The target is a UAS domain-containing protein from flowering plants (Mesangiospermae), and the sequence here may represent just one of its domains.

Target sequence: MGHLTRAKLEASSLDKWLLINLQSTEEFSSHMLNRDTWANEAVAQTIRSNFIFWQVYQDTGEGRKVCTYYHLVSVPAILLIDPITGQKMRGWSGMVYPDSLLEDLMPYLEKGPKEHHAAQPQKRPRKVDQETSMVRQ

The starting design is a helical minibinder of 86 residues: NVSEETKEMIREIIEDVFEEIGDSELFYKNYPTVYRNLLQFALKLQGSNLTEEELREELTPFADDSIAMMEEREEEIEEEEEEEEQ

Co-folded model of the target and the binder:
Amino acid sequence: MGHLTRAKLEASSLDKWLLINLQSTEEFSSHMLNRDTWANEAVAQTIRSNFIFWQVYQDTGEGRKVCTYYHLVSVPAILLIDPITGQKMRGWSGMVYPDSLLEDLMPYLEKGPKEHHAAQPQKRPRKVDQETSMVRQ
Amino acid sequence: NVSEETKEMIREIIEDVFEEIGDSELFYKNYPTVYRNLLQFALKLQGSNLTEEELREELTPFADDSIAMMEEREEEIEEEEEEEEQ
Repeated sequence: MGHLTRAKLEASSLDKWLLINLQSTEEFSSHMLNRDTWANEAVAQTIRSNFIFWQVYQDTGEGRKVCTYYHLVSVPAILLIDPITGQKMRGWSGMVYPDSLLEDLMPYLEKGPKEHHAAQPQKRPRKVDQETSMVRQ
Repeated sequence: NVSEETKEMIREIIEDVFEEIGDSELFYKNYPTVYRNLLQFALKLQGSNLTEEELREELTPFADDSIAMMEEREEEIEEEEEEEEQ
């Protein structure tokens, strides 16, 4: 079982969004994120309490899978992932400072992935609502 | 272009960090990459008009971070290789 799959299963079982830090040992912005953003106490506490955080390097097998699947064009990247569907809910590229990141994460602190899905409009045309509004196979 | 004074500062920073770690195998494996990273970071910081003391303060955490990141990356690669081999 790959690391991305394990991270998604953990996030899904705990009803938390998955936050991915895709980084490079050679990118200055990756090091700035580590020093200023990930080490910031408010950021660290917010992430620890509300998200599943997964770090991955761009040139590992798992990192390449993330880059390919999400069509990433630059590193570092921060991804907010719906662990149920794998959908990217939000992304950031390059350096993101603590206050900006916390502000951007705020909408996701109130509702977990399950509640978000319950509120989502259905993709296909809606019939008169009985029991057919959302049917899984 | 990085001055010879800045290069000596970088060497001192790296040597101090590895001395605190006390792991000579890690030192030999990672020194060239950490040195290259700090050279690149110093070049990027030259436009900020930092004093030499300010530059040292900026670069020191990056030496620690470079080592930590390379250890984490190596562990991830090893785990992937073990999983492929069963």

The site on the target includes the helical residues Phe28, His31, Met32 and Arg35, the strand residues Gln23 and Tyr57, and the loop residues Thr25, Glu26, Asp59 and Thr60. The binder faces it with its second and third helices.

Every structure and outcome here is a computed view of the interface, with no laboratory measurement behind it. Each trial makes substitutions in the binder and is compared with the reference, the best design up to that point.

Problem. Is predicted binding worse or better with p.Pro61Ala, p.Arg73Gln and p.Glu80Gln? Pro61 has no steady contact. Arg73 lies against the target's Thr25 and Tyr57 and forms a salt bridge with Asp59, while Glu80 touches the target's Thr60 and hydrogen-bonds to the backbone of Gly61 and Glu62.

Solution. Far worse, with no reliable placement on the target. Glutamine cannot form the salt bridge, a plausible cost, although the other substitutions may share the blame.

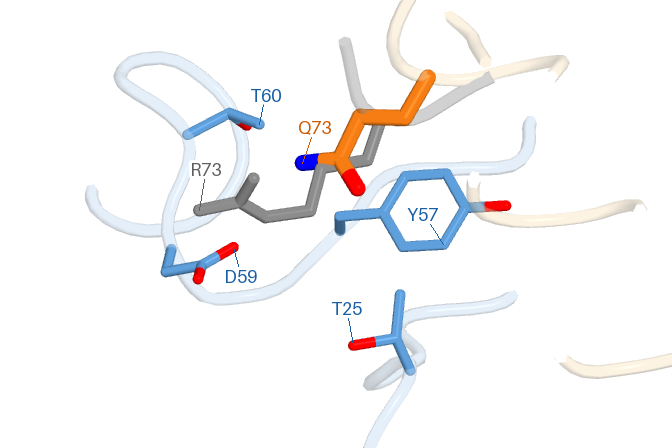
The p.Arg73Gln substitution beside target Thr25, Tyr57, Asp59 and Thr60, with the old side chain gray, the new one orange and target residues blue. Throughout, dashed lines are the polar contacts of just the one model drawn; some don't hold up in repeat predictions, and the text doesn't count them.

Problem. Would you expect p.Phe41Tyr, p.Leu45Met and p.Phe62Leu to loosen the binder's modelled hold? All three original residues touch the target's Phe28. Phe41 also meets His31, and Phe62 reaches His31, Met32 and Arg35.

Solution. Yes, the predicted hold loosens greatly, and no dependable pose emerges. The new residues are still largely nonpolar, which suggests that this patch needs a particular shape as well as hydrophobicity.

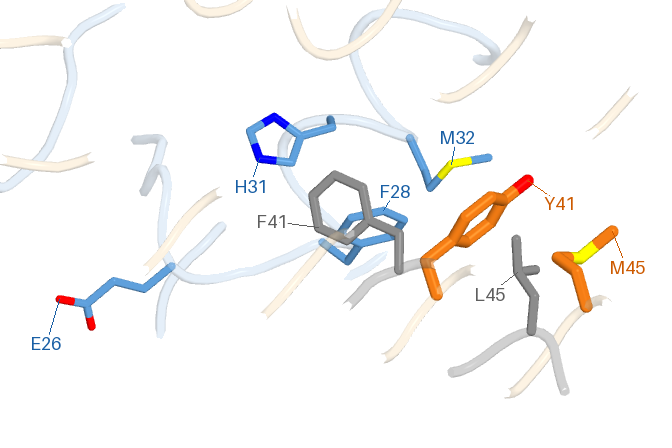
The p.Phe41Tyr and p.Leu45Met substitutions near target Phe28, His31 and Met32.

Problem. Do p.Lys44Glu and p.Ile77Val make the binder stick better in the model? Lys44 rests on the target's Phe28, and Ile77 grazes its Thr60.

Solution. No, predicted binding stays roughly where it was, and the reference stands. Both contacts persist, though the binder's Phe62 loses touch with the target's Met32. Tolerance of a charge reversal suggests that position 44 meets the ring through its carbon chain.

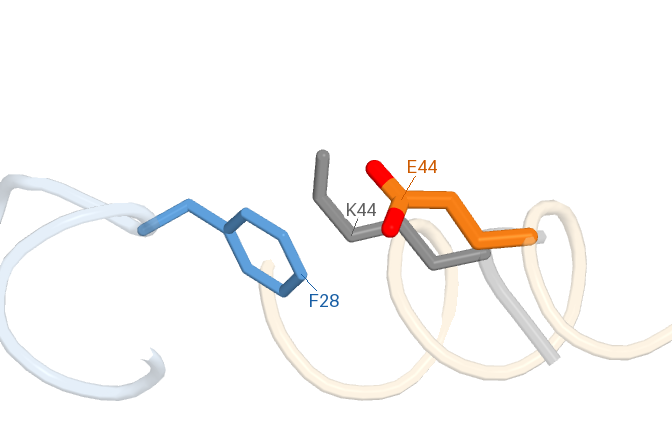
The p.Lys44Glu substitution beside target Phe28.

Problem. What is your verdict on p.Phe62Asn with p.Met69Leu: a help, a hindrance or neither for predicted binding? Phe62 covers the target's patch around Phe28. Met69 touches the target's Gln23, Thr25, His31 and Tyr57, with a backbone hydrogen bond to Tyr57.

Solution. A severe hindrance, leaving the binder's position uncertain. Asparagine removes a broad nonpolar face, and branched leucine may not fit where flexible methionine does. Either could be responsible.

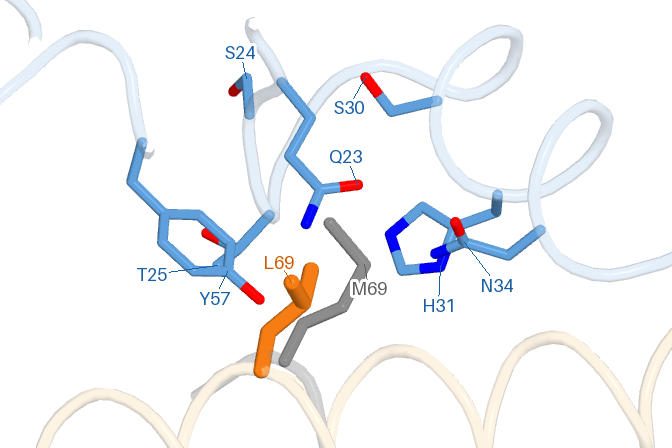
The p.Met69Leu substitution among target Gln23, Thr25, His31 and Tyr57.

Problem. Is computed binding worse or better with p.Lys44Phe and p.Glu72Asp? Lys44 leans on the target's Phe28. Glu72 lies against the target's Tyr57 and hydrogen-bonds to it and to Gln55.

Solution. Better, and this becomes the reference. Phe44 packs against the target's Met32 instead, plausibly extending the hydrophobic patch, while the shorter Asp72 keeps only the Tyr57 interactions. The gain belongs to the pair, and comes despite a lost salt bridge between binder Glu58 and target Arg35.

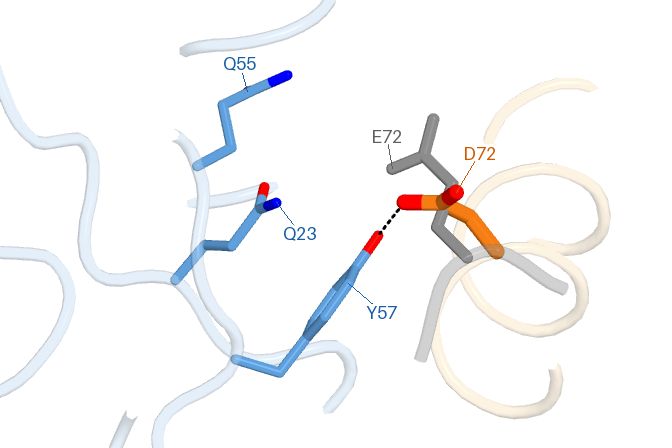
The p.Glu72Asp substitution near target Gln23, Gln55 and Tyr57.

Problem. Would you expect p.Thr33His and p.Met70His to weaken the predicted grip? Thr33 touches and hydrogen-bonds to the target's Glu26, and Met70 sits against its Thr25.

Solution. No, the computed grip is about the same, so neither is kept. His33 touches both target residues, but His70 only brushes Thr25. Binder Arg36 loses its salt bridge to target Glu26, and binder Phe62 its contact with Met32. Gains and losses may cancel.

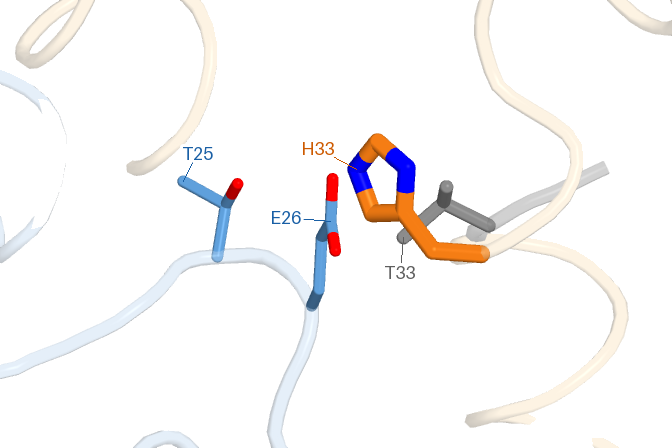
The p.Thr33His substitution beside target Thr25 and Glu26.

Problem. Does pairing p.Thr33His with p.Phe62Ser improve modelled binding? Thr33 bonds to the target's Glu26, while Phe62 spans its Phe28, His31, Met32 and Arg35.

Solution. No, predicted binding is much worse, without a trustworthy pose. Since His33 is tolerated in the previous trial, suspicion falls on Ser62, which is small and polar and cannot cover the same surface.

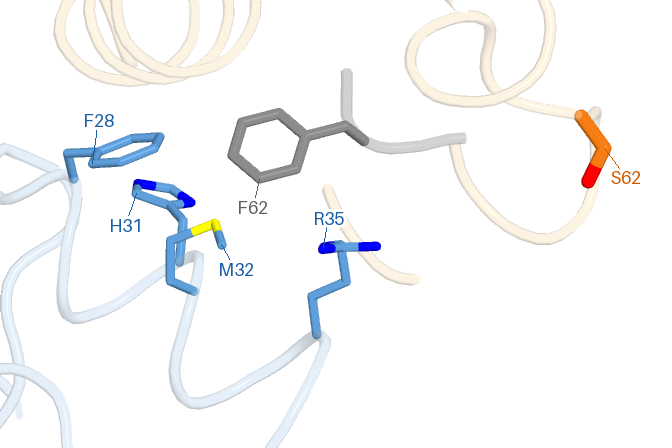
The p.Phe62Ser substitution facing target Phe28, His31, Met32 and Arg35.

Problem. Are p.Thr33Val and p.Phe44Trp a help, a hindrance or neither in the prediction? Thr33 hydrogen-bonds to the target's Glu26, and Phe44 contacts its Met32.

Solution. Neither, really, and the reference stays. Val33 touches Glu26 without the hydrogen bond, and Trp44 reaches the target's Phe28 as well as Met32. The binder's Arg36 salt bridge and its Phe62 contact with Met32 disappear, so the larger ring may merely redistribute the packing.

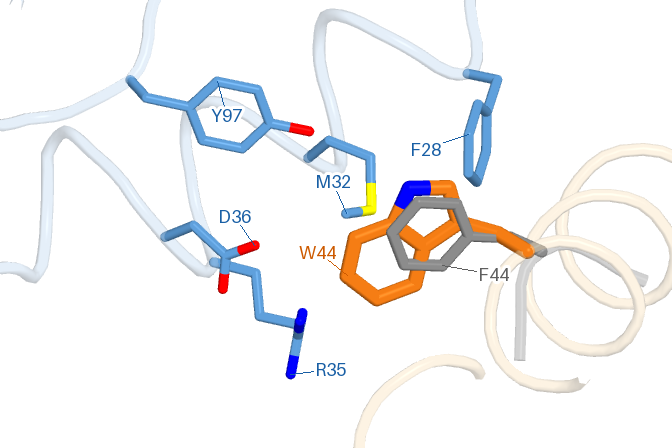
The p.Phe44Trp substitution near target Phe28, Met32 and Arg35.

Problem. Is predicted binding worse or better when p.Thr33Val comes with p.Met70Ile? The original residues meet the target's Glu26 and Thr25, respectively.

Solution. Better, and both enter the reference. Val33 and Ile70 pack against those same partners, though binder Arg36 again loses its salt bridge. Compact, branched side chains may fit this loop well. Val33 brings no net gain alongside Trp44, which hints at a role for Ile70 without isolating it.

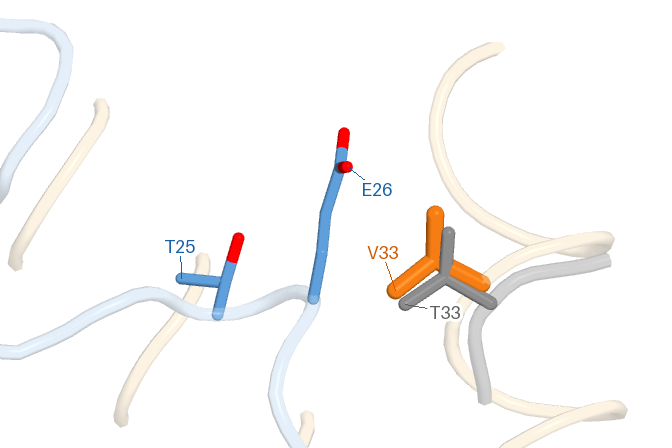
The p.Thr33Val substitution beside target Thr25 and Glu26.

Problem. Would you expect p.Asn37Leu, p.Ala68Pro and p.Glu71Gln to loosen the computed hold? Asn37 hydrogen-bonds to the target's His31 and Thr25 backbone. Ala68 and Glu71 make no lasting contact.

Solution. Yes, the predicted hold is far looser, and the model finds no convincing arrangement. Leucine gives up the hydrogen bonds, while proline, lacking a backbone NH, could distort the third helix right beside the binder's Met69.

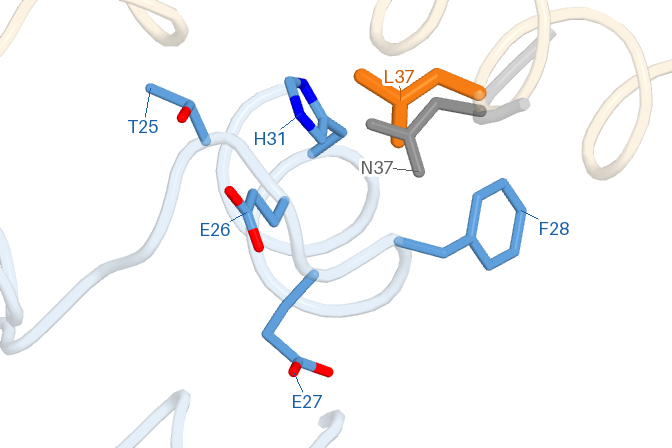
The p.Asn37Leu substitution near target Thr25, Phe28 and His31.

Problem. Does p.Asn37Leu, this time with p.Glu20Asp, make the binder stick better in the model? Asn37 bonds to the target's Thr25 and His31, and Glu20 has no steady partner.

Solution. No, predicted binding hardly moves, and the reference is retained. Asp20 stays out of contact, while Leu37 nestles against the target's Phe28 and His31, apparently trading hydrogen bonds for packing. This makes proline the likelier cause of the previous result.

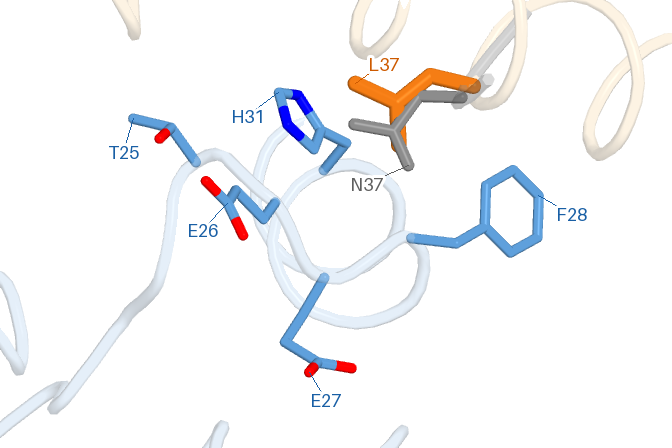
The p.Asn37Leu substitution with target Thr25, Glu26, Phe28 and His31.

Problem. How would you judge p.Arg73His, p.Glu80Asp and p.Glu82Gly for predicted binding: help, hindrance or neither? Arg73 pairs with the target's Asp59 and touches Thr25 and Tyr57. Glu80 meets the target's Thr60, Gly61 and Glu62, while Glu82 has no regular contact.

Solution. Neither, so none is carried forward. His73 preserves the packing and hydrogen-bonds to Asp59, which may stand in for the salt bridge. Asp80 loses the Glu62 bond, and Gly82 remains uninvolved. The binder's Glu76 and Ile77 gain contacts with target Tyr57 and Asp59, respectively.

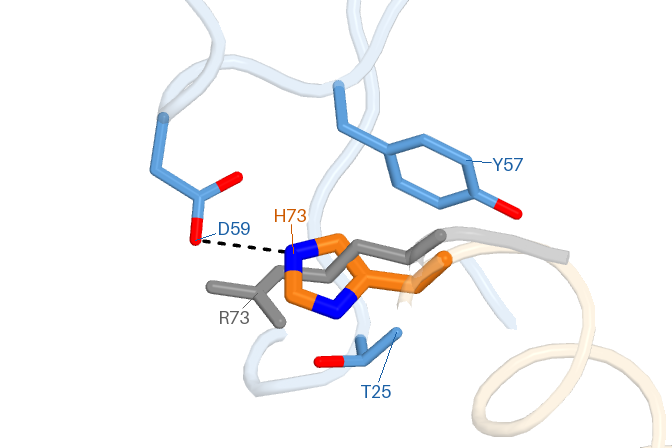
The p.Arg73His substitution among target Thr25, Tyr57 and Asp59.

Problem. Is modelled binding worse or better with p.Gln40Met and p.Arg73Leu? Gln40 rests on the target's Phe28, and Arg73 reaches past its Tyr57 to Asp59.

Solution. Far worse, with no credible docking. Unlike arginine or histidine, leucine offers Asp59 no polar partner. That is a reasonable explanation, though an effect of Met40 cannot be excluded.

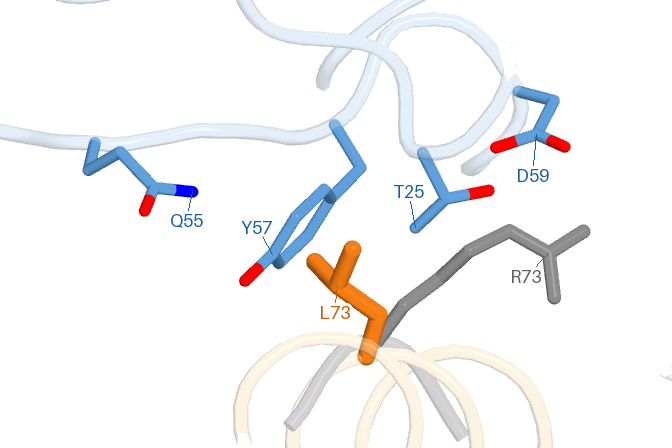
The p.Arg73Leu substitution near target Thr25, Tyr57 and Asp59.

Problem. Would you expect p.Phe41Trp, p.Ser66Lys and p.Arg73Lys to slacken the predicted hold? In this reference, Phe41 touches the target's Phe28, Met32 and Arg35. Ser66 hydrogen-bonds to target His31, and Arg73 pairs with Asp59.

Solution. Yes, the computed hold weakens sharply and the pose becomes uncertain. Trp41 and Lys66 may crowd the interface. Lys73 keeps the charge but lacks the flat group that arginine and histidine share, so any of the three could matter.

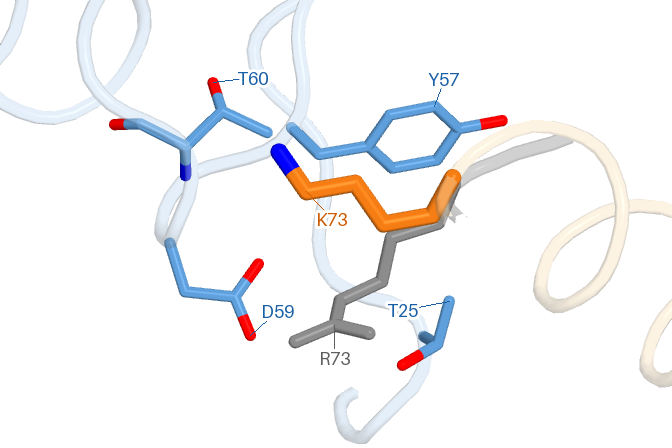
The p.Arg73Lys substitution beside target Thr25, Tyr57, Asp59 and Thr60.

Problem. Do p.Ser24Val, p.Asn37Leu and p.Glu76Ile improve predicted binding? Ser24 has no steady contact, Asn37 bonds to the target's Thr25 and His31, and Glu76 touches and hydrogen-bonds to its Thr60.

Solution. Yes, modelled binding improves, and all three join the reference. Val24 remains out of contact, Leu37 packs against target Phe28 and His31, and Ile76 against Tyr57 and Thr60. Binder Ile77 also settles on Thr60, while Glu80 loses its bond to target Glu62. With Leu37 roughly neutral earlier, nonpolar packing at position 76 is a plausible but unisolated contributor.

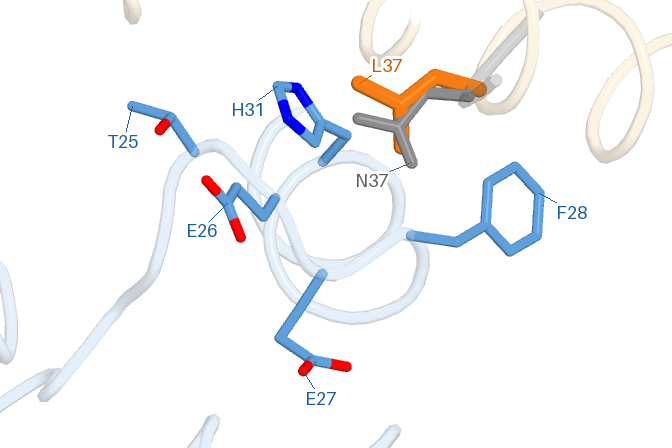
The p.Asn37Leu substitution alongside target Thr25, Glu27, Phe28 and His31.

Problem. Are p.Phe41Leu and p.Glu80Leu a help, a hindrance or neither for computed binding? Phe41 lies against the target's Phe28, Met32 and Arg35. Glu80 touches the target's Thr60 and bonds to its Gly61 backbone.

Solution. A major hindrance, and the binder cannot be placed with confidence. Leucine may fill the aromatic position poorly, and its side chain cannot supply the hydrogen bond at position 80. These costs cannot be separated.

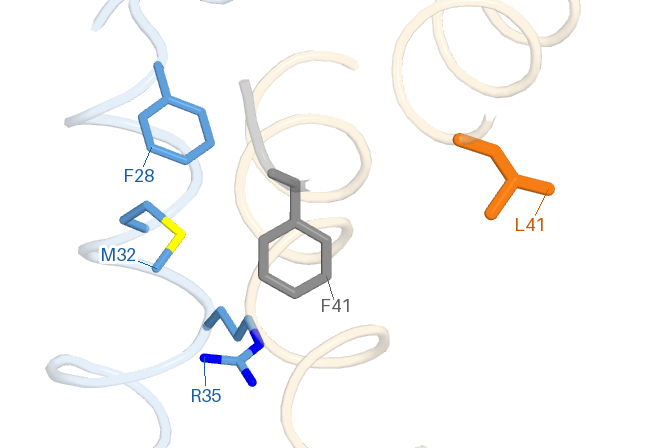
The p.Phe41Leu substitution facing target Phe28, Met32 and Arg35.

Problem. Is predicted binding worse or better with p.Met69His and p.Arg73Glu? Met69 sits among the target's Gln23, Thr25, His31 and Tyr57, and Arg73 forms the salt bridge to its Asp59.

Solution. Far worse, with no well-defined complex. Glu73 would bring a negative charge toward Asp59, and a rigid, polar histidine may fit the methionine's niche badly.

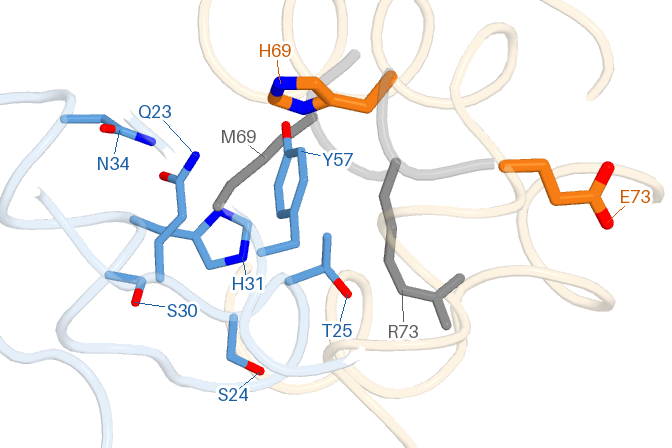
The p.Met69His and p.Arg73Glu substitutions near target Gln23, Thr25, His31 and Tyr57.

The best design overall is the last reference, which carries p.Ser24Val, p.Thr33Val, p.Asn37Leu, p.Lys44Phe, p.Met70Ile, p.Glu72Asp and p.Glu76Ile. Its interface is confidently modelled, and its predicted binding is far better than that of the start.

Final sequence: NVSEETKEMIREIIEDVFEEIGDVELFYKNYPVVYRLLLQFALFLQGSNLTEEELREELTPFADDSIAMIEDREEIIEEEEEEEEQ

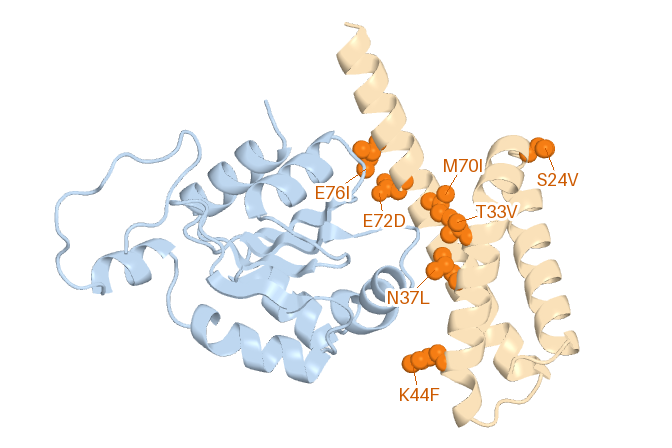
The whole final complex, with the target pale blue, the binder pale orange and the side chains that differ from the start as orange spheres.

Against the target's Phe28, His31, Met32 and Arg35, the predictions favor phenylalanines at binder positions 41 and 62, flanked by Leu37 and Phe44. They favor a flexible methionine at 69 between the target's Thr25, His31 and Tyr57. At 73 they favor a flat hydrogen-bond donor for target Asp59, with arginine retained and histidine tolerated. Every variant that replaces binder Phe41, Phe62 or Met69 fares far worse, although always with other substitutions present.

Around this core, the favored design has branched nonpolar residues at 33, 70 and 76, against the target's Glu26, Thr25 and Tyr57 with Thr60. It has hydrogen-bonding side chains at 66, 72 and 80 for the target's His31, Tyr57 and Gly61 backbone. The predictions argue against small polar residues at 62, nonpolar or acidic ones at 73, and proline in the middle of the third helix.